# Swapping side chains in an antibody against a bacterial restriction endonuclease domain

The starting design was an antibody Fv set against a bacterial restriction endonuclease domain-containing protein. All structures and outcomes here were computed, and none was checked by experiment.

Target: MDVPTATQFAICIRSDDPDLLTPRKIYQILPDTSAARSSYLRVVDNEGEDYLYPSQCFIRVEFAPDIERVLLQVP

Starting design: VH: EVQLVQSGAEVKKPGESLKISCKGSGYNFNDHDIGWVRQMPGEGLEWLGIINPLFSDTKYSPSFQGQVTISVDKSINTAYLHWSSLKASDTAMYFCARTRLGVKSNGFSKVYFRPWGQGTLVTVSS VL: EIQMTQSPSTLSASVGDRVTITCRASQSINKYLAWYQQKPGKAPKLLIYKASNLQSGVPSRFSASGSGTEFTLTISGLQPDDFATYYCQQAYSTPFAFGQGTKVEIK

Antibody residues are marked VH or VL and numbered sequentially along each chain; unmarked residues belong to the target.

CDR-H3 made most of the interface, lying along the target strand that includes Tyr51 to Pro54. VH Val103 formed a backbone hydrogen bond with Leu52, while VH Arg100, VH Lys110 and VH Arg114 paired with acidic side chains. CDR-H1 and CDR-H2 met Tyr40 and its neighbours, and VL reached Asp19 and Glu47.

## Round 1: VH R114D

VH Arg114, in CDR-H3, formed a salt bridge with Asp17. Swapping it for aspartate was predicted to be deleterious. The variant could not be placed reliably, plausibly because a negative charge now faced an acidic partner.

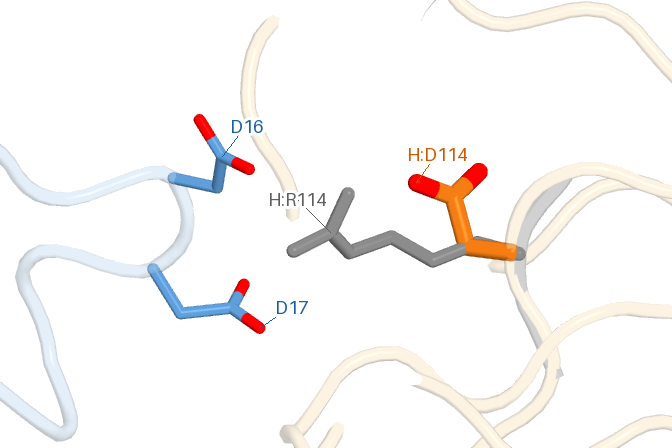
VH R114D laid onto the earlier pose near Asp16 and Asp17, with the old side chain gray, the new one orange and target residues blue. The close-ups each come from a single predicted structure, whose polar contacts are dashed; the text goes by what most predictions agree on, which may be fewer bonds.

## Round 2: VH R114H and VL N30S

Histidine replaced the same partner of Asp17, and serine replaced VL Asn30, a CDR-L1 residue with no steady contact. By the model, this variant was less likely to bind. Its pose was uncertain. A mostly uncharged histidine would probably weaken the salt bridge, although this round did not separate the swaps.

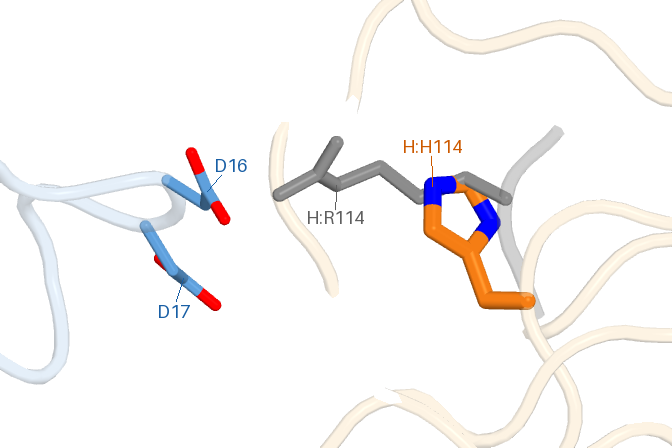
VH R114H beside Asp16 and Asp17.

## Round 3: VL N53R

VL Asn53, in CDR-L2, only grazed Asp19. Arginine there was predicted to be neutral and was not kept. It too merely brushed Asp19, showing that a positive charge near an acid need not make a salt bridge.

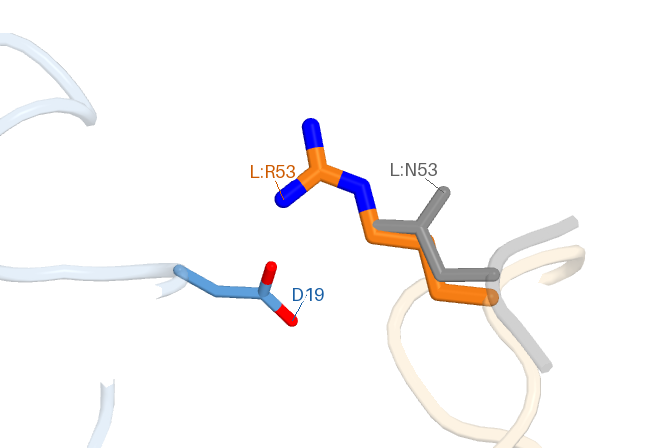
VL N53R beside Asp19.

## Round 4: VH R100K

Lysine replaced VH Arg100, which lay against Leu20 and Tyr51, paired with Asp45, and hydrogen-bonded to Tyr51 and Tyr53. The swap was predicted to be damaging, and no dependable pose emerged. Lysine keeps the charge but lacks arginine's flat guanidinium group, whose shape and hydrogen bonding probably mattered here.

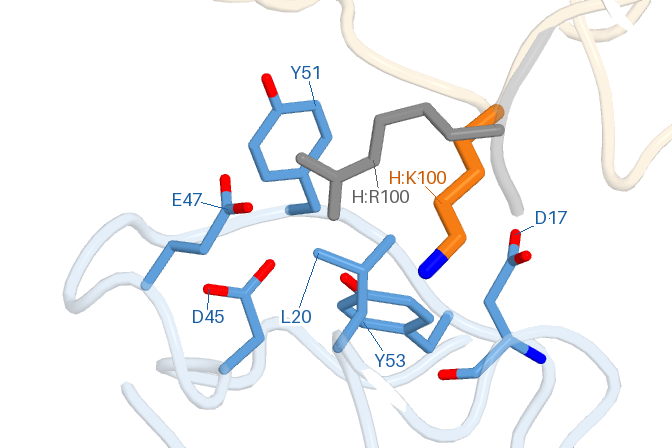
VH R100K laid onto the earlier pose among Leu20, Asp45, Tyr51 and Tyr53.

## Round 5: VH G102S and VH R114S

Serines replaced VH Gly102, which skimmed Tyr51, Leu52 and Tyr53, and VH Arg114, the partner of Asp17. The model judged binding less likely and could not settle on a placement. Losing the salt bridge would fit rounds 1 and 2, but the glycine swap may also have contributed.

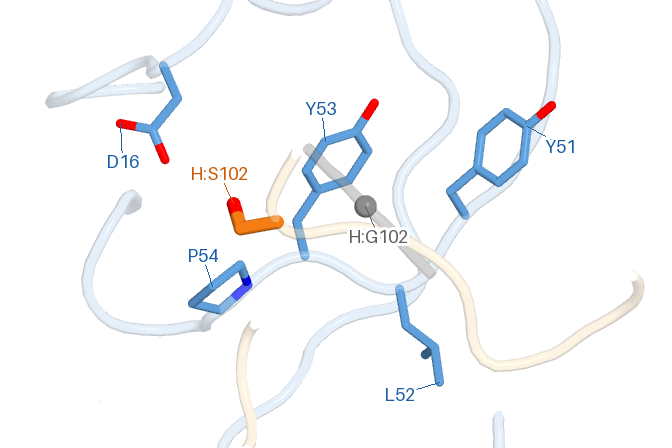
VH G102S near Tyr51, Leu52 and Tyr53.

## Round 6: VH R100W and VH S109T

VH Arg100, with its network around Asp45 and Tyr51, became tryptophan, while VH Ser109, hydrogen-bonded to Tyr51, became threonine. Together they were predicted to be deleterious, so the starting sequence remained the working design. The pose was unresolved. Tryptophan cannot form a salt bridge and threonine might crowd the loop, so either could have been responsible.

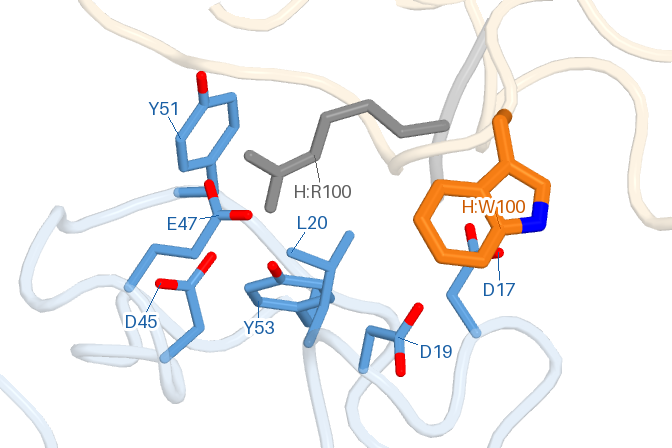
VH R100W laid onto the earlier pose near Leu20, Asp45, Tyr51 and Tyr53.

## Round 7: VH D57K and VH L101K

Lysines replaced VH Asp57, a CDR-H2 residue without a steady contact, and VH Leu101, which rested on Tyr53 and Pro54. The pair was predicted to be beneficial, and this variant became the working design.

The pose shifted. VH Lys101 lay along Leu20 and Tyr51 and formed salt bridges with Asp45, Glu47 and Glu49, while VH Arg100 gave up that packing and its bridge to Asp45. VH Phe55 gained contact with Ser34, VH Val103 packed against Leu52, and VH Asp31 came close to the like-charged Asp16.

Lysine's long hydrocarbon stem and charged tip seem suited to a nonpolar patch bordered by acids. VH Lys57 found no steady partner, but its charge might have helped at a distance, so neither swap can take sole credit.

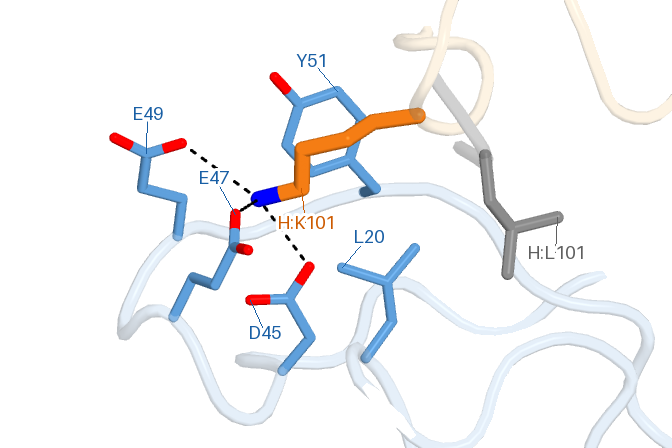
VH L101K among Leu20, Asp45, Glu47, Glu49 and Tyr51, with the old binder laid onto the new pose.

## Round 8: VL N30S

VL Asn30, still without a steady contact, was now changed to serine alone. The swap was predicted to be tolerated, with no gain, and was not carried forward. Serine also found no partner, and VH Lys110 lost its bridge to Glu49 at no evident cost. This suggests that histidine caused the decline in round 2, though the background differed.

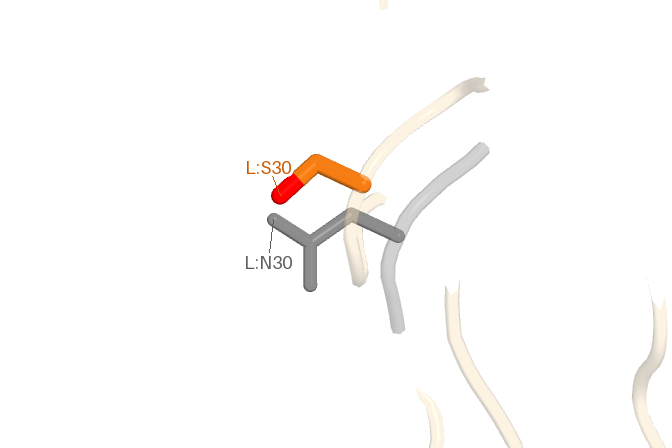
VL N30S, with no target residue close enough to draw.

## Round 9: VH F55Y

VH Phe55, in CDR-H2, sat against Ser34 on a helix and Leu52 on a strand. Tyrosine in its place was predicted to be severely damaging. No reliable pose remained to explain why, but the added hydroxyl may have lacked room or a hydrogen-bond partner.

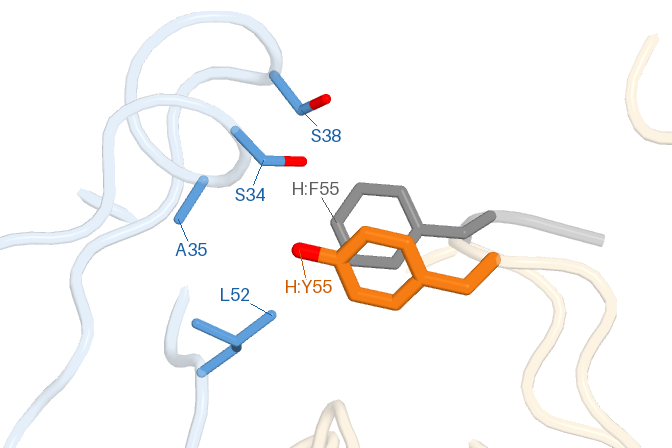
VH F55Y near Ser34, Ala35, Ser38 and Leu52.

## Round 10: VH D31N

Asparagine replaced VH Asp31 in CDR-H1, which hydrogen-bonded to Tyr40, touched Pro54 and lay near Asp16. By the model, the variant was more likely to bind, and the swap joined the working design. The amide kept the Tyr40 and Pro54 contacts, so the likely gain was relief from repulsion by Asp16 with almost no change in shape.

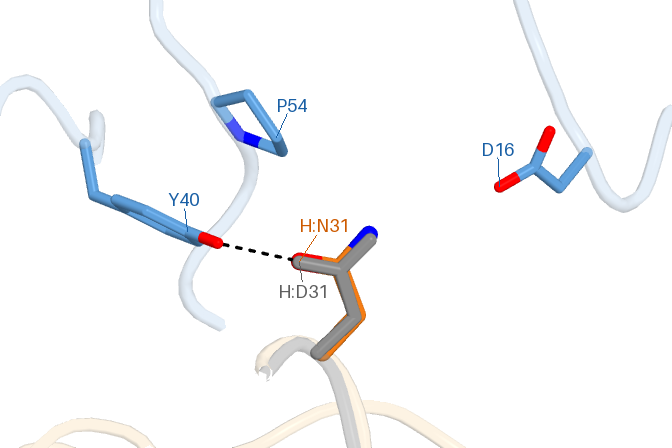
VH D31N with Asp16, Tyr40 and Pro54.

## Round 11: VH N30K

Neighbouring VH Asn30, in glancing contact with Tyr40, became lysine. The predicted effect was neutral, and the working design stood. Lysine engaged Tyr40 no more closely, suggesting that this position was peripheral.

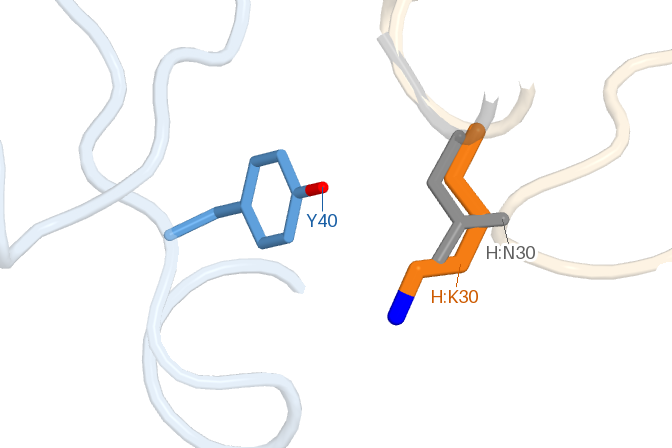
VH N30K beside Tyr40.

## Round 12: VH K104D and VH S105A

In CDR-H3, aspartate replaced VH Lys104, which leaned on Tyr51, and alanine replaced VH Ser105, by now hydrogen-bonded to Asp32. The model rated this variant far less likely to bind.

Both contacts vanished, leaving the aspartate just brushing Leu52. In the shifted pose, VH Arg100 regained Leu20, but VH Phe55 lost Ser34 and VH Val103 lost its packing on Leu52. The charge reversal near an acidic surface and the missing hydroxyl could each have contributed.

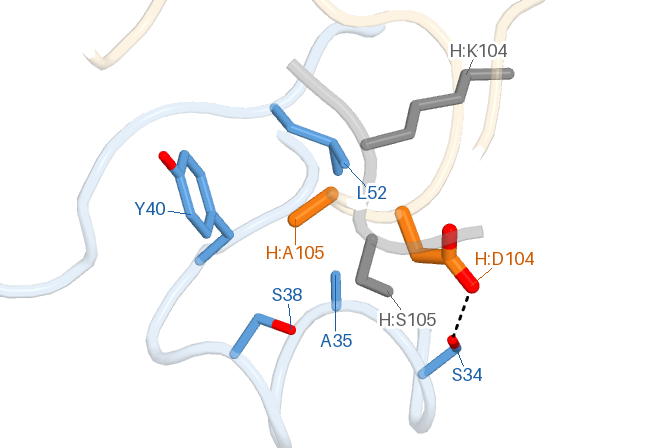
VH K104D and VH S105A near Ser34, Tyr40 and Leu52, with the old binder laid onto the new pose.

## Round 13: VH F55N and VL K50Q

Asparagine replaced VH Phe55, which covered Ser34 and Leu52, and glutamine replaced VL Lys50, a CDR-L2 residue then paired with Glu49. The combination was predicted to be strongly deleterious. Asparagine held no steady contact and glutamine only grazed Glu47. Nonpolar packing and a salt bridge were lost together, so their shares of the cost are unknown.

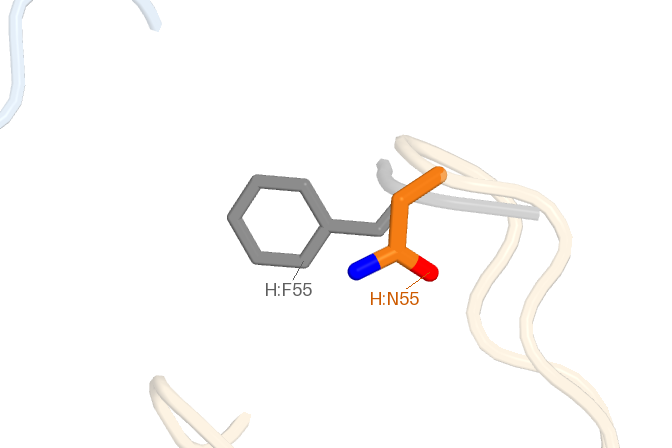
VH F55N, with the old binder laid onto the new pose and no target residue close enough to draw.

## Round 14: VH K101W

VH Lys101, which crossed Leu20 and Tyr51 to reach Asp45, Glu47 and Glu49, became tryptophan. Binding was less likely by the model, so lysine stayed.

The pose moved, and the ring spread over Ser15, Asp16, Asp17, Leu21, Tyr53, Pro54 and Cys57. VH Arg100 returned to Leu20, Asp45 and Tyr51, but VH Phe55 lost Ser34, VH Ser105 lost Asp32 and VL Lys50 lost Glu49. Broad packing apparently could not make up for lysine's charge pairing and the pose that came with it.

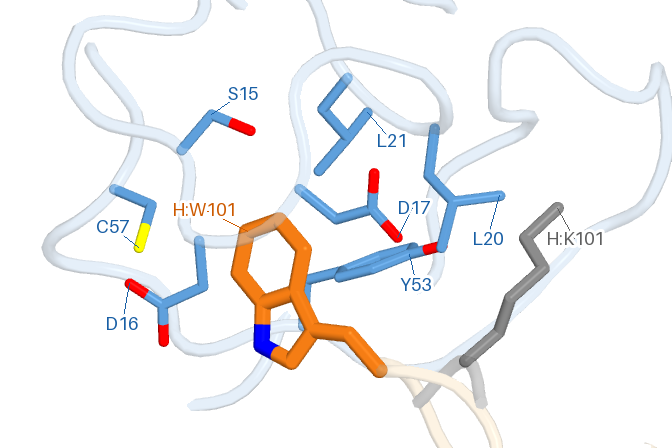
VH K101W near Ser15, Asp16, Leu21, Tyr53 and Cys57, with the old binder laid onto the new pose.

## Round 15: VH G102H

VH Gly102, in CDR-H3, made only faint contact with Tyr51. Histidine there was predicted to be advantageous and entered the working design. It nestled against Tyr51 and Tyr53 and hydrogen-bonded to the Leu52 backbone. VH Lys101 lost its bridge to Glu49, while VH Lys110 gained packing against that residue. The ring probably filled space that glycine had left empty.

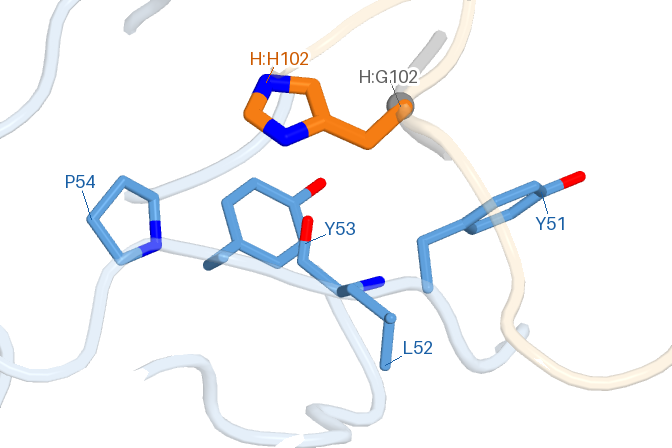
VH G102H with Tyr51, Leu52, Tyr53 and Pro54.

## Round 16: VH L54I

Isoleucine replaced VH Leu54, which rested on Ser38 and Tyr40 from CDR-H2. This swap was predicted to be deleterious and was dropped. Isoleucine retained only Tyr40, perhaps because branching nearer the backbone kept it from reaching Ser38.

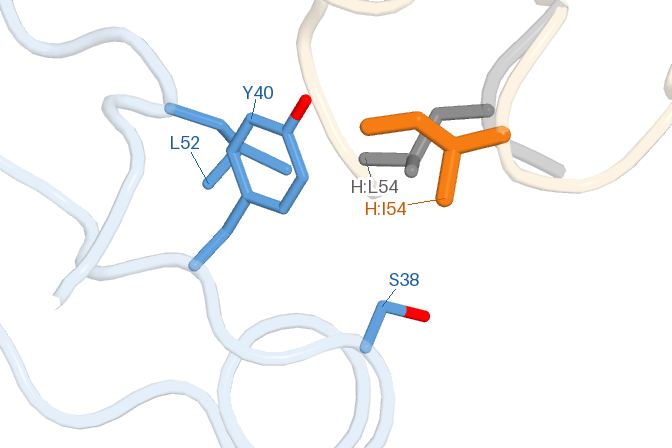
VH L54I near Ser38, Tyr40 and Leu52.

## Round 17: VH F55D

VH Phe55, still against Ser34 and Leu52, became aspartate. By the model, the variant was much less likely to bind, and phenylalanine stayed. Aspartate made no lasting contact. Together with the tyrosine and asparagine variants, this suggests a site that suits a nonpolar ring and accepts polar groups poorly.

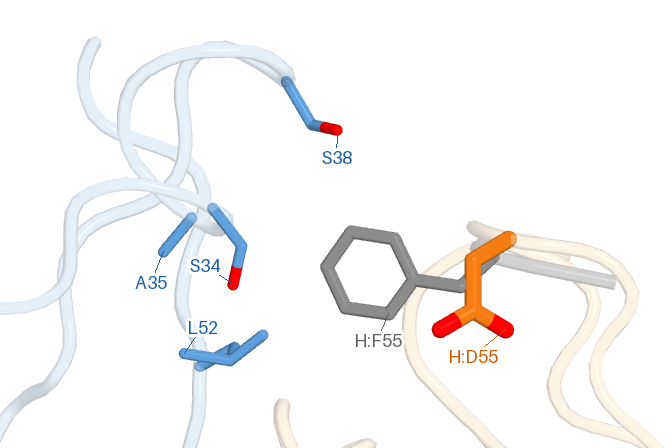
VH F55D near Ser34, Ala35, Ser38 and Leu52.

## The resulting design

The best design was the one from round 15, carrying VH D31N, VH D57K, VH L101K and VH G102H. By the model, it was far more likely to bind than the start, and its interface was predicted with confidence.

Final design: VH: EVQLVQSGAEVKKPGESLKISCKGSGYNFNNHDIGWVRQMPGEGLEWLGIINPLFSKTKYSPSFQGQVTISVDKSINTAYLHWSSLKASDTAMYFCARTRKHVKSNGFSKVYFRPWGQGTLVTVSS VL: EIQMTQSPSTLSASVGDRVTITCRASQSINKYLAWYQQKPGKAPKLLIYKASNLQSGVPSRFSASGSGTEFTLTISGLQPDDFATYYCQQAYSTPFAFGQGTKVEIK

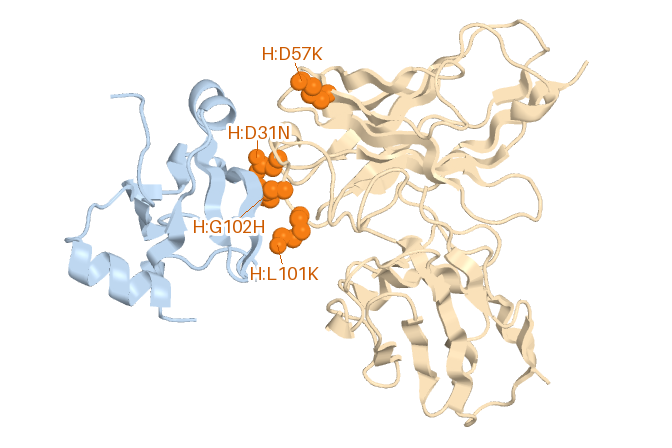
The final complex, with the target pale blue, the binder pale orange and side chains that differ from the start as orange spheres.

## What this target wants

The predictions favored a CDR-H3 that follows the Tyr51 strand and brings positive charge to the adjoining acids. That meant lysine at VH 101 reaching Asp45 and Glu47, histidine at VH 102 against Tyr51 and Tyr53, and the VH Val103 backbone paired with Leu52. VH Arg100, VH Lys110 and VL Lys50 supplied further salt bridges, while VH Lys104 lay on Tyr51 and VH Ser105 bonded to Asp32. Beside this core, the predictions favored phenylalanine at VH 55, leucine at VH 54 and a neutral amide at VH 31.

They disfavored polar groups at VH 55, isoleucine at VH 54, tryptophan at VH 101, an acid near Asp16, and VH K104D combined with VH S105A. Every variant replacing VH Arg100 or VH Arg114 in the starting design was also predicted to be damaging, although the latter was absent from the final interface. Extra positive charge at the margins, at VH 30 or VL 53, brought no predicted benefit.